# Nanobody design against a DUF3870 domain-containing protein

The target is a DUF3870 domain-containing protein from Synergistaceae.

Target sequence: MEMNKKTLLFGGYSQFPQGTAGHEIFKYFGIGFVVDPESGEIVEVSSTFLSDLSSRFLSSAFVGKNIRDGGVGAGIKEFEARYFCKGKKTIIAAIIDAEKSYLNYLAQ

Starting nanobody (VHH), numbered sequentially rather than by an antibody scheme: QVQLVESGGGMVQPGGSLRLSCAASGFTFSDASMSWVRRAPGKGPEWVSTIYYVGGYTNYADSVKGRFTISRDNAKNTLYLQMNSLKPEDTALYYCAAFPYGSPNPHWGQGTQVTVSS

All structures and binding effects described here come from computation, not measurement.

1. The first round tries Y57R in CDR2, with the starting design as the reference (the best design so far). Binder Tyr57 hydrogen-bonds to target Glu80 and rests against Ile92 and Ile96. The Y57R variant is predicted to bind far less tightly than the reference and is dropped. It has no reliable placement on the target, so its contacts are unknown. Arginine could pair with Glu80, but a flexible, charged side chain is probably a poor cover for the isoleucines.

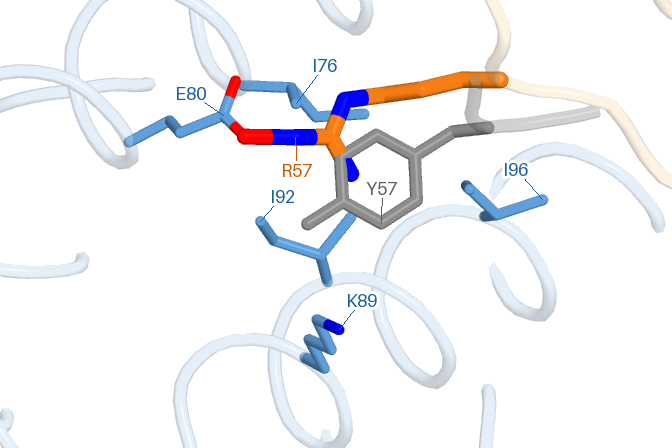
Y57R beside target Ile76, Glu80, Ile92 and Ile96, with the old side chain in gray, the new one in orange and target residues in blue. Each close-up shows one of several predicted models, with close polar atoms joined by dashes; the text follows the consensus of the predictions, so the two can differ.

2. Y52S/F99L changes CDR2 and CDR3 together. Binder Tyr52 lies on target Gly73, Ile76 and Ile96 and hydrogen-bonds to target Glu99, while binder Phe99 covers the target loop at Asp69 and Gly70. The predicted call is that the pair greatly reduces binding, so the reference stays. No dependable bound structure emerges. Both substitutions remove an aromatic ring and plausibly leave gaps, but their effects cannot be separated.

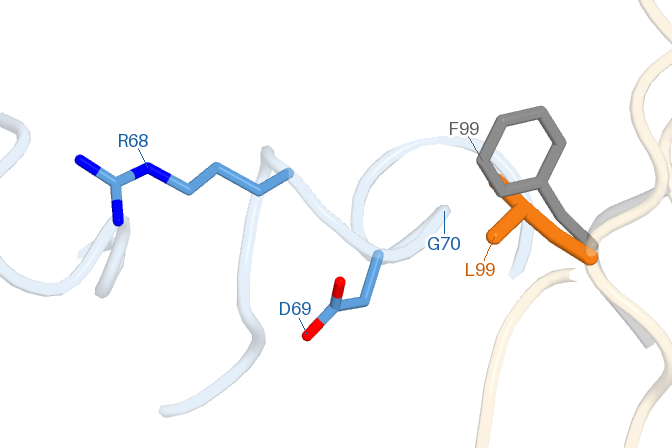
F99L, overlaid on the earlier design's pose, near target Arg68, Asp69 and Gly70.

3. Y52S/N59S pairs the same shortening of Tyr52 with another in CDR2. Binder Asn59 hydrogen-bonds to the backbone of target Ile96 and contacts Ile96 and Lys100. In short, the prediction is much worse binding, and neither substitution is kept. Where this variant sits is uncertain. Y52S is a suspect because the previous round shares it, although serine at 59 may also be too short to reach the target backbone.

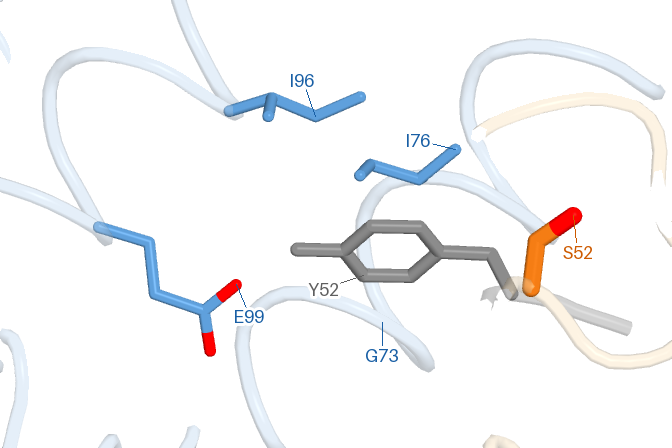
Y52S, overlaid on the earlier design's pose, among target Gly73, Ile76, Ile96 and Glu99.

4. N105G removes the side chain of Asn105, a CDR3 residue with no consistent target contact. Introduced into the reference, it produces a large loss in computed binding and is set aside. The variant cannot be placed with confidence, and the contacts do not explain the loss. Glycine allows more backbone conformations, so an effect on the shape of CDR3 is possible.

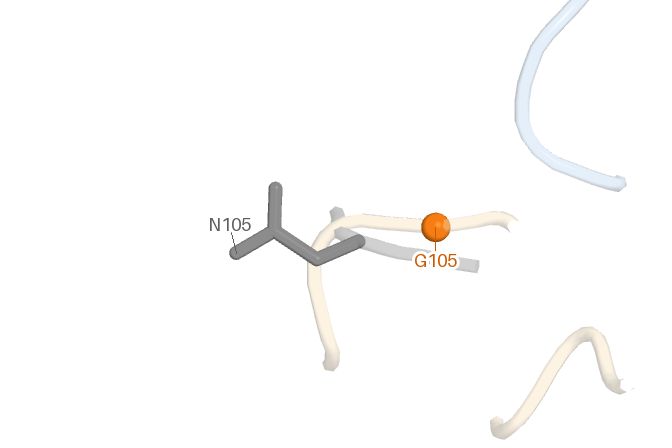
N105G, overlaid on the earlier design's pose, with no target residue close enough to draw.

5. Y52W/Y53E alters neighbouring CDR2 tyrosines. Tyr52 sits on target Gly73, Ile76 and Ile96, while Tyr53 contacts target Gly73 and Lys77 and hydrogen-bonds to the Gly73 backbone. Predicted binding after Y52W/Y53E is sharply reduced, and the reference is unchanged. There is no trustworthy pose to inspect. Tryptophan may be too bulky and cannot reproduce the tyrosine hydroxyl, and glutamate gives up a ring for a possible attraction to Lys77. Either could be responsible.

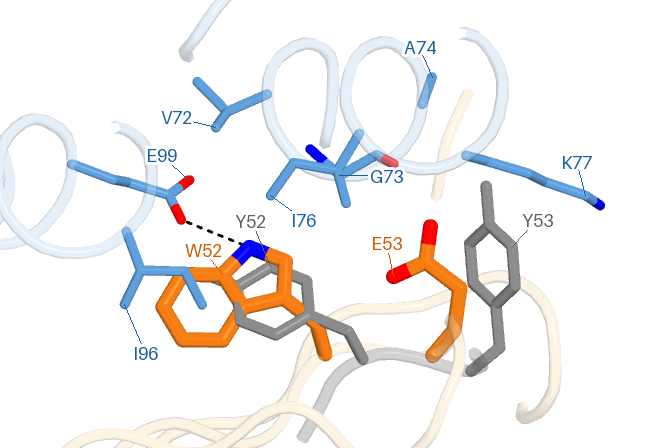
Y52W/Y53E with target Gly73, Ile76, Lys77, Ile96 and Glu99.

6. P106D replaces a CDR3 proline that leans on target Asp69. The P106D variant is expected to bind much less tightly than the reference and is discarded. Its position on the target is unresolved. A carboxylate beside Asp69 would probably be repelled, and losing proline may also loosen the binder loop.

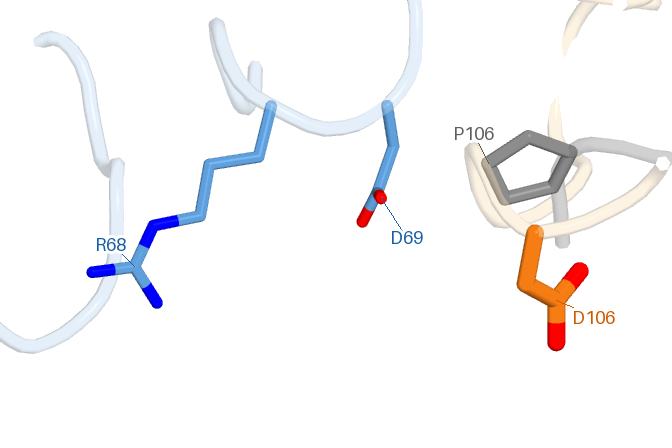
P106D, overlaid on the earlier design's pose, next to target Arg68 and Asp69.

7. N59Q adds a methylene to the binder side chain that hydrogen-bonds to the backbone of target Ile96 and touches Lys100. The predicted call is a large reduction in binding, so Asn59 stays. No convincing complex is obtained. Since the amide group is preserved, the likely issue is reach: a backbone partner has little freedom to move aside for a longer side chain.

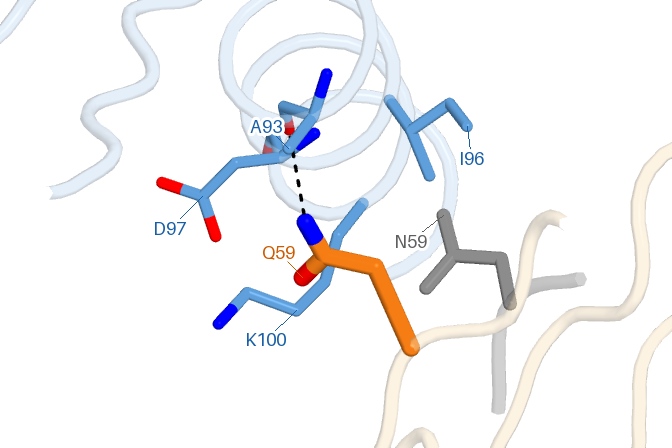
N59Q near target Ala93, Ile96, Asp97 and Lys100.

8. Y101D replaces a CDR3 tyrosine that lies along target Ala74, Lys77 and Glu78 and hydrogen-bonds to Glu78. The short version is that modelled binding is far worse, and Tyr101 is retained. The new contacts cannot be read reliably. Aspartate probably loses the broad contact of the ring while bringing negative charge close to Glu78.

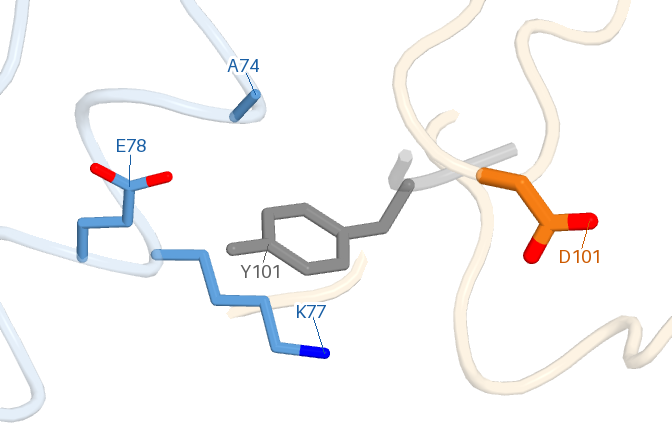
Y101D, overlaid on the earlier design's pose, beside target Ala74, Lys77 and Glu78.

9. Y52F removes only the hydroxyl of binder Tyr52, the group that hydrogen-bonds to target Glu99. Introduced into the reference, it produces a large predicted loss in binding and is rejected. The variant has no well-defined pose even though it keeps the ring. This suggests that the bond to Glu99 matters in its own right, which also fits the serine and tryptophan variants, since neither can put a hydroxyl in the same place.

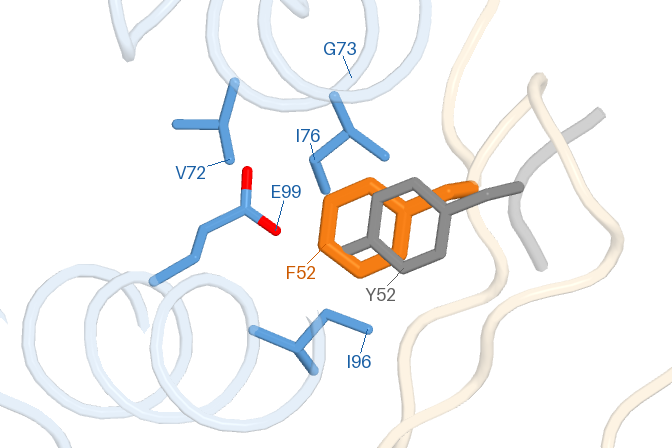
Y52F among target Val72, Gly73, Ile76, Ile96 and Glu99.

10. F99R/N105G combines two CDR3 substitutions. Binder Phe99 rests on target Asp69 and Gly70, and Asn105 makes no lasting contact. Predicted binding after F99R/N105G is improved, and this variant becomes the reference. Binder Arg99 hydrogen-bonds to the backbone of target Ile67, lies against Arg68 and Asp69, and forms a salt bridge with target Glu99. Gly105 only grazes Arg68 and Asp69. Elsewhere, binder Tyr57 gains contact with target Ile76, and Tyr101 with Gly71. Binder Asp31 loses its salt bridge to target Lys77, and Tyr53 loses both its Lys77 contact and its bond to the Gly73 backbone. Arginine plausibly suits this region of exposed backbone and acidic side chains better than phenylalanine does. Because N105G alone is unfavourable in round 4, the gain appears to need Arg99, though glycine may help in its company.

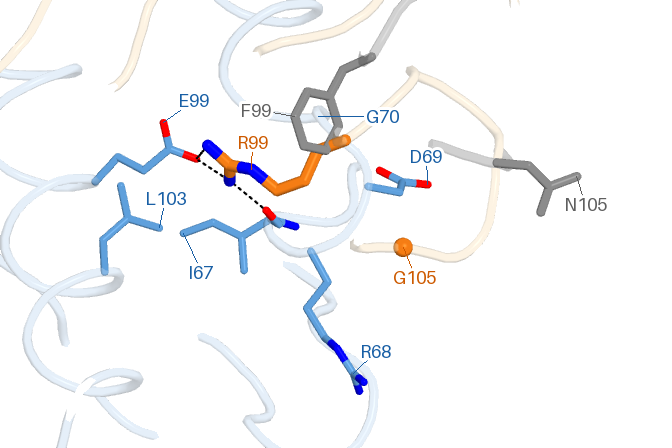
F99R/N105G with target Ile67, Arg68, Asp69, Gly70 and Glu99.

11. Y53N/R99N puts asparagine at two binder positions. In the new reference, Tyr53 contacts target Gly73 and Ala74 and hydrogen-bonds to the Ala74 backbone, while Arg99 engages the target's Ile67 to Asp69 stretch and Glu99. The variant is predicted to bind less tightly than the reference and is not carried forward. Asn53 only brushes Gly73 and Lys77, and Asn99 hardly reaches Arg68 and Gly70. Binder Asp31 regains its salt bridge to Lys77 and Val54 meets target Glu80, apparently without compensating. The shorter side chains probably leave too little contact, but this round cannot apportion the loss.

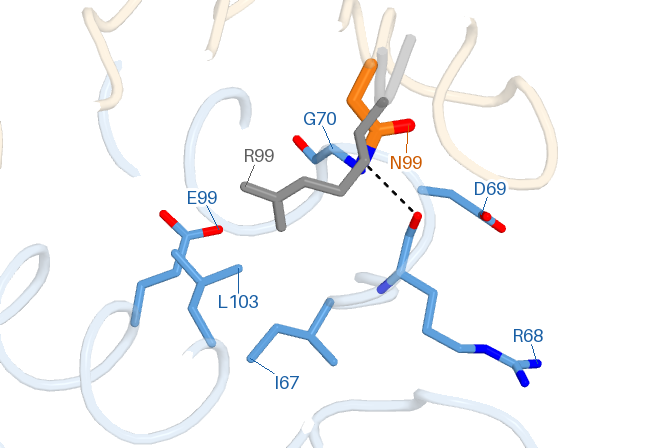
R99N near target Ile67, Arg68, Asp69, Gly70 and Glu99.

12. S103K replaces a CDR3 serine in marginal contact with target Asp69. The predicted call is essentially no effect on binding, so the reference keeps Ser103. Lys103 is just as peripheral and forms no salt bridge. An opposite charge nearby probably adds little when it remains mobile and surrounded by water.

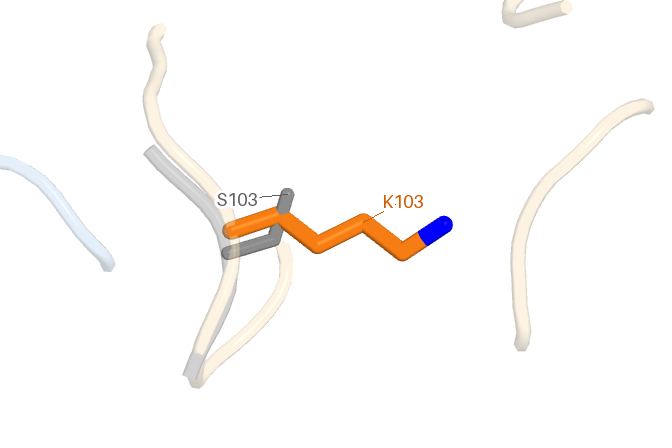
S103K, with no target residue near enough to be shown.

13. P100Q replaces a CDR3 proline that only skims target Asp69. In short, computed binding is better, and P100Q joins F99R/N105G in the reference. Gln100 itself still scarcely touches Asp69, but its neighbours change: binder Arg99 now hydrogen-bonds to the backbone of target Arg68, and Tyr101 gains contact with target Lys65 and Gly70. The benefit is therefore probably indirect. Removing the backbone constraint of proline may let CDR3 settle more closely onto the target loop.

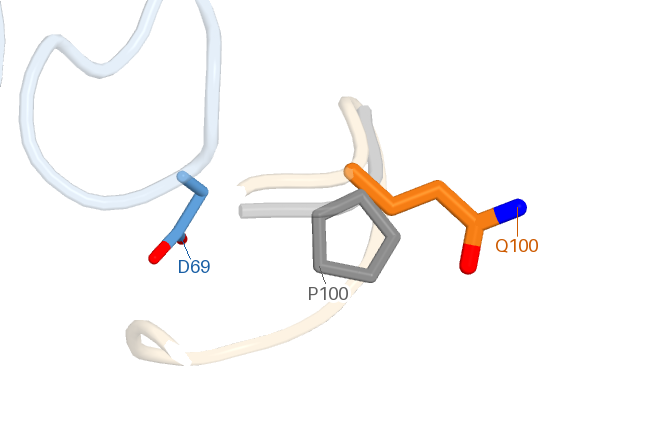
P100Q beside target Asp69.

14. Y53L replaces a binder tyrosine that now contacts target Gly73 and Lys77 and hydrogen-bonds to the Ala74 backbone. Introduced into the reference, it produces no net change in predicted binding and is not adopted. Leu53 keeps only the Gly73 contact. The ring and hydroxyl thus seem dispensable here, provided a reasonably large side chain still covers that part of the helix.

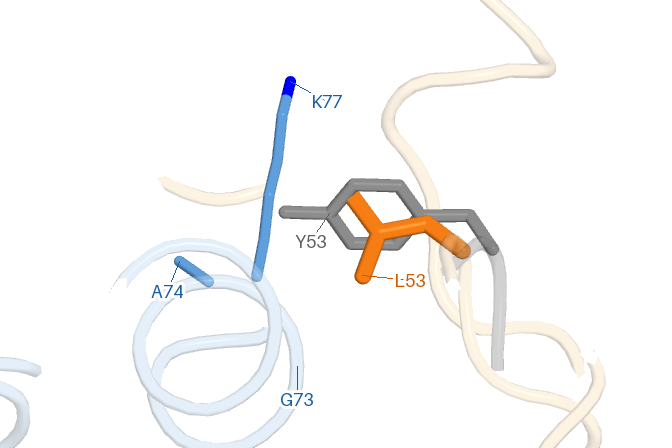
Y53L against target Gly73, Ala74 and Lys77.

15. N59Y/G105A enlarges two binder residues. Asn59 contacts target Ile96 and bonds to its backbone, and the backbone of Gly105 now hydrogen-bonds to target Asp69. Modelled binding after N59Y/G105A is greatly reduced, and the reference stands. Tyr59 spreads over target Ile96, Lys100 and Leu103 without the hydrogen bond, and Ala105 has no stable contact. Binder Trp47 loses Lys100, while Arg99 exchanges its bond to the Arg68 backbone for a salt bridge with target Glu99. Added bulk seems a poor trade for well-placed hydrogen bonds, although either substitution could account for the loss.

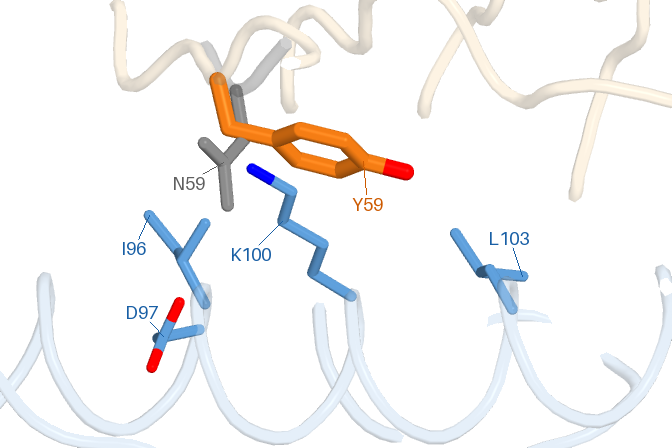
N59Y with target Ile96, Asp97, Lys100 and Leu103.

16. Y57R is tried on the current reference, where binder Tyr57 lies against target Ile76, Glu80 and Ile92 and hydrogen-bonds to Glu80. The variant is predicted to bind far less tightly, as in round 1, and is dropped. This time its contacts can be read: Arg57 forms a salt bridge with Glu80 and touches Ile92 and Ile96. The ion pair probably cannot repay the cost of losing the ring and drawing a charged group out of water onto a hydrophobic patch.

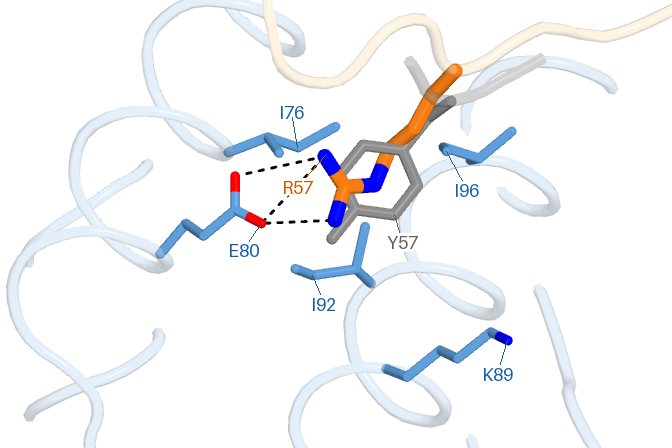
Y57R near target Ile76, Glu80, Lys89, Ile92 and Ile96.

17. S33T/P104Y changes two binder residues at the fringe of the interface. Ser33 in CDR1 lightly touches target Gly73, and Pro104 in CDR3 lightly touches target Asp69. The predicted call is that binding stays about the same, and neither substitution is kept. Thr33 remains marginal at Gly73, and Tyr104 only grazes Arg68 and Asp69. Binder Arg99 shifts its hydrogen bond from the backbone of target Arg68 to that of Ile67 and regains the salt bridge with target Glu99. These arrangements of the arginine may be of similar value.

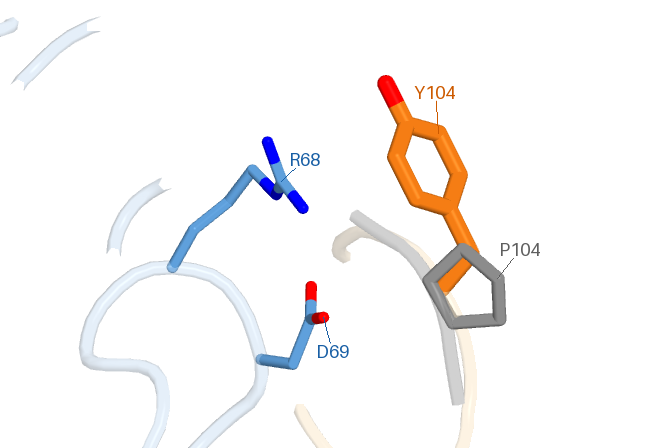
P104Y next to target Arg68 and Asp69.

18. R99F restores the starting phenylalanine in place of binder Arg99, which hydrogen-bonds to the backbone of target Arg68. Introduced into the reference, it produces a large loss in expected binding, so arginine stays. Phe99 makes only glancing contact with Arg68, Asp69 and Gly70. Binder Tyr101 loses target Gly70, while Tyr53 picks up Ala74. This round isolates position 99 and supports the inference that the target loop favours a long hydrogen-bond donor. Phenylalanine cannot donate, and the asparagine of round 11 is probably too short.

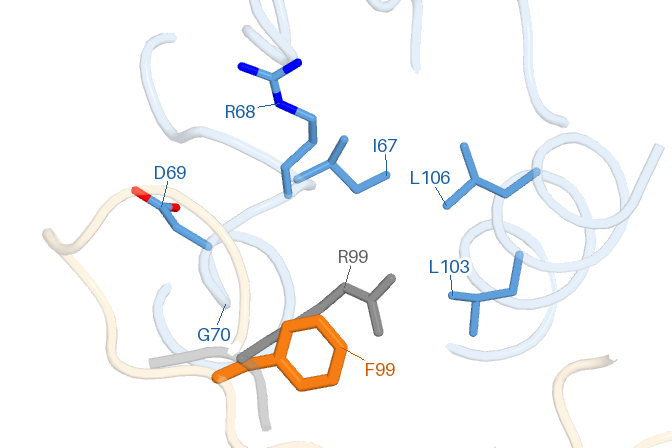
R99F beside target Ile67, Arg68, Asp69 and Gly70.

19. Y57F removes the hydroxyl from binder Tyr57, which hydrogen-bonds to target Glu80 and contacts Ile76, Glu80 and Ile92. Predicted binding after Y57F is about unchanged, and the reference keeps tyrosine. Phe57 rests on Ile92, and binder Val54 gains contact with Glu80 while losing Ile76. Together with the Y57R rounds, this suggests that an uncharged ring matters more here than a polar link to Glu80. It contrasts with position 52, where the same small deletion is costly in the starting design.

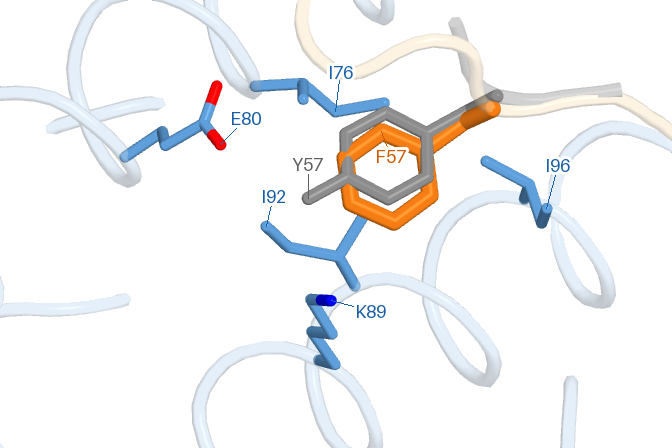
Y57F near target Ile76, Glu80, Ile92 and Ile96.

The best design overall is the reference from round 13, carrying F99R/P100Q/N105G. It is predicted to bind far better than the starting design, with moderate confidence in the modelled interface.

Final sequence: QVQLVESGGGMVQPGGSLRLSCAASGFTFSDASMSWVRRAPGKGPEWVSTIYYVGGYTNYADSVKGRFTISRDNAKNTLYLQMNSLKPEDTALYYCAARQYGSPGPHWGQGTQVTVSS

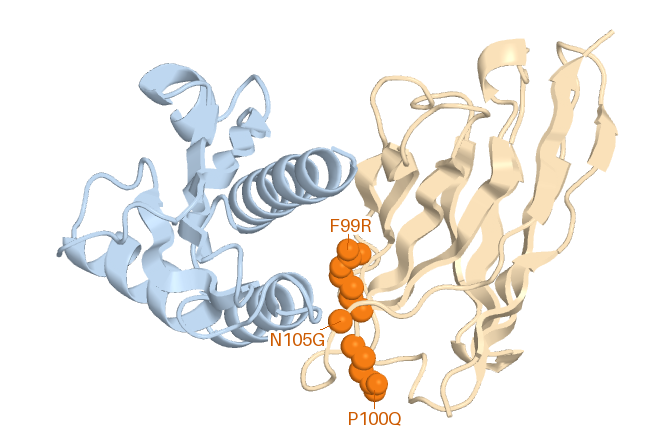
The whole final complex, with the target in pale blue, the binder in pale orange and the F99R/P100Q/N105G substitutions as orange spheres.

Against the target's helices, the predictions favour the CDR2 of the starting design. Binder position 52 calls for tyrosine, with its ring on target Gly73, Ile76 and Ile96 and its hydroxyl at Glu99. Position 57 calls for an aromatic ring over target Ile92, either tyrosine or phenylalanine. Position 59 does best with asparagine bonded to the Ile96 backbone, whereas position 53 accepts leucine. The binder framework also takes part, though no round tests it: Trp47 lies on target Lys100 and Leu103, Asp62 and the Tyr60 backbone engage Lys100, and Pro45 meets target Ala107.

Against the target loop from Lys65 to Gly70, the predictions favour a CDR3 that offers hydrogen bonds. That means arginine at binder position 99, tyrosine kept at 101, and glutamine rather than proline at 100. In the final model the backbones of Tyr101 and Gly105 both bond to target Asp69, although glycine at 105 fares well only alongside Arg99.

The predictions argue against arginine at binder position 57, aspartate at 101 or 106 near the target's acidic residues, and even conservative changes such as Y52F and N59Q. The larger side chains tried at the peripheral positions 33, 103 and 104 bring no predicted benefit.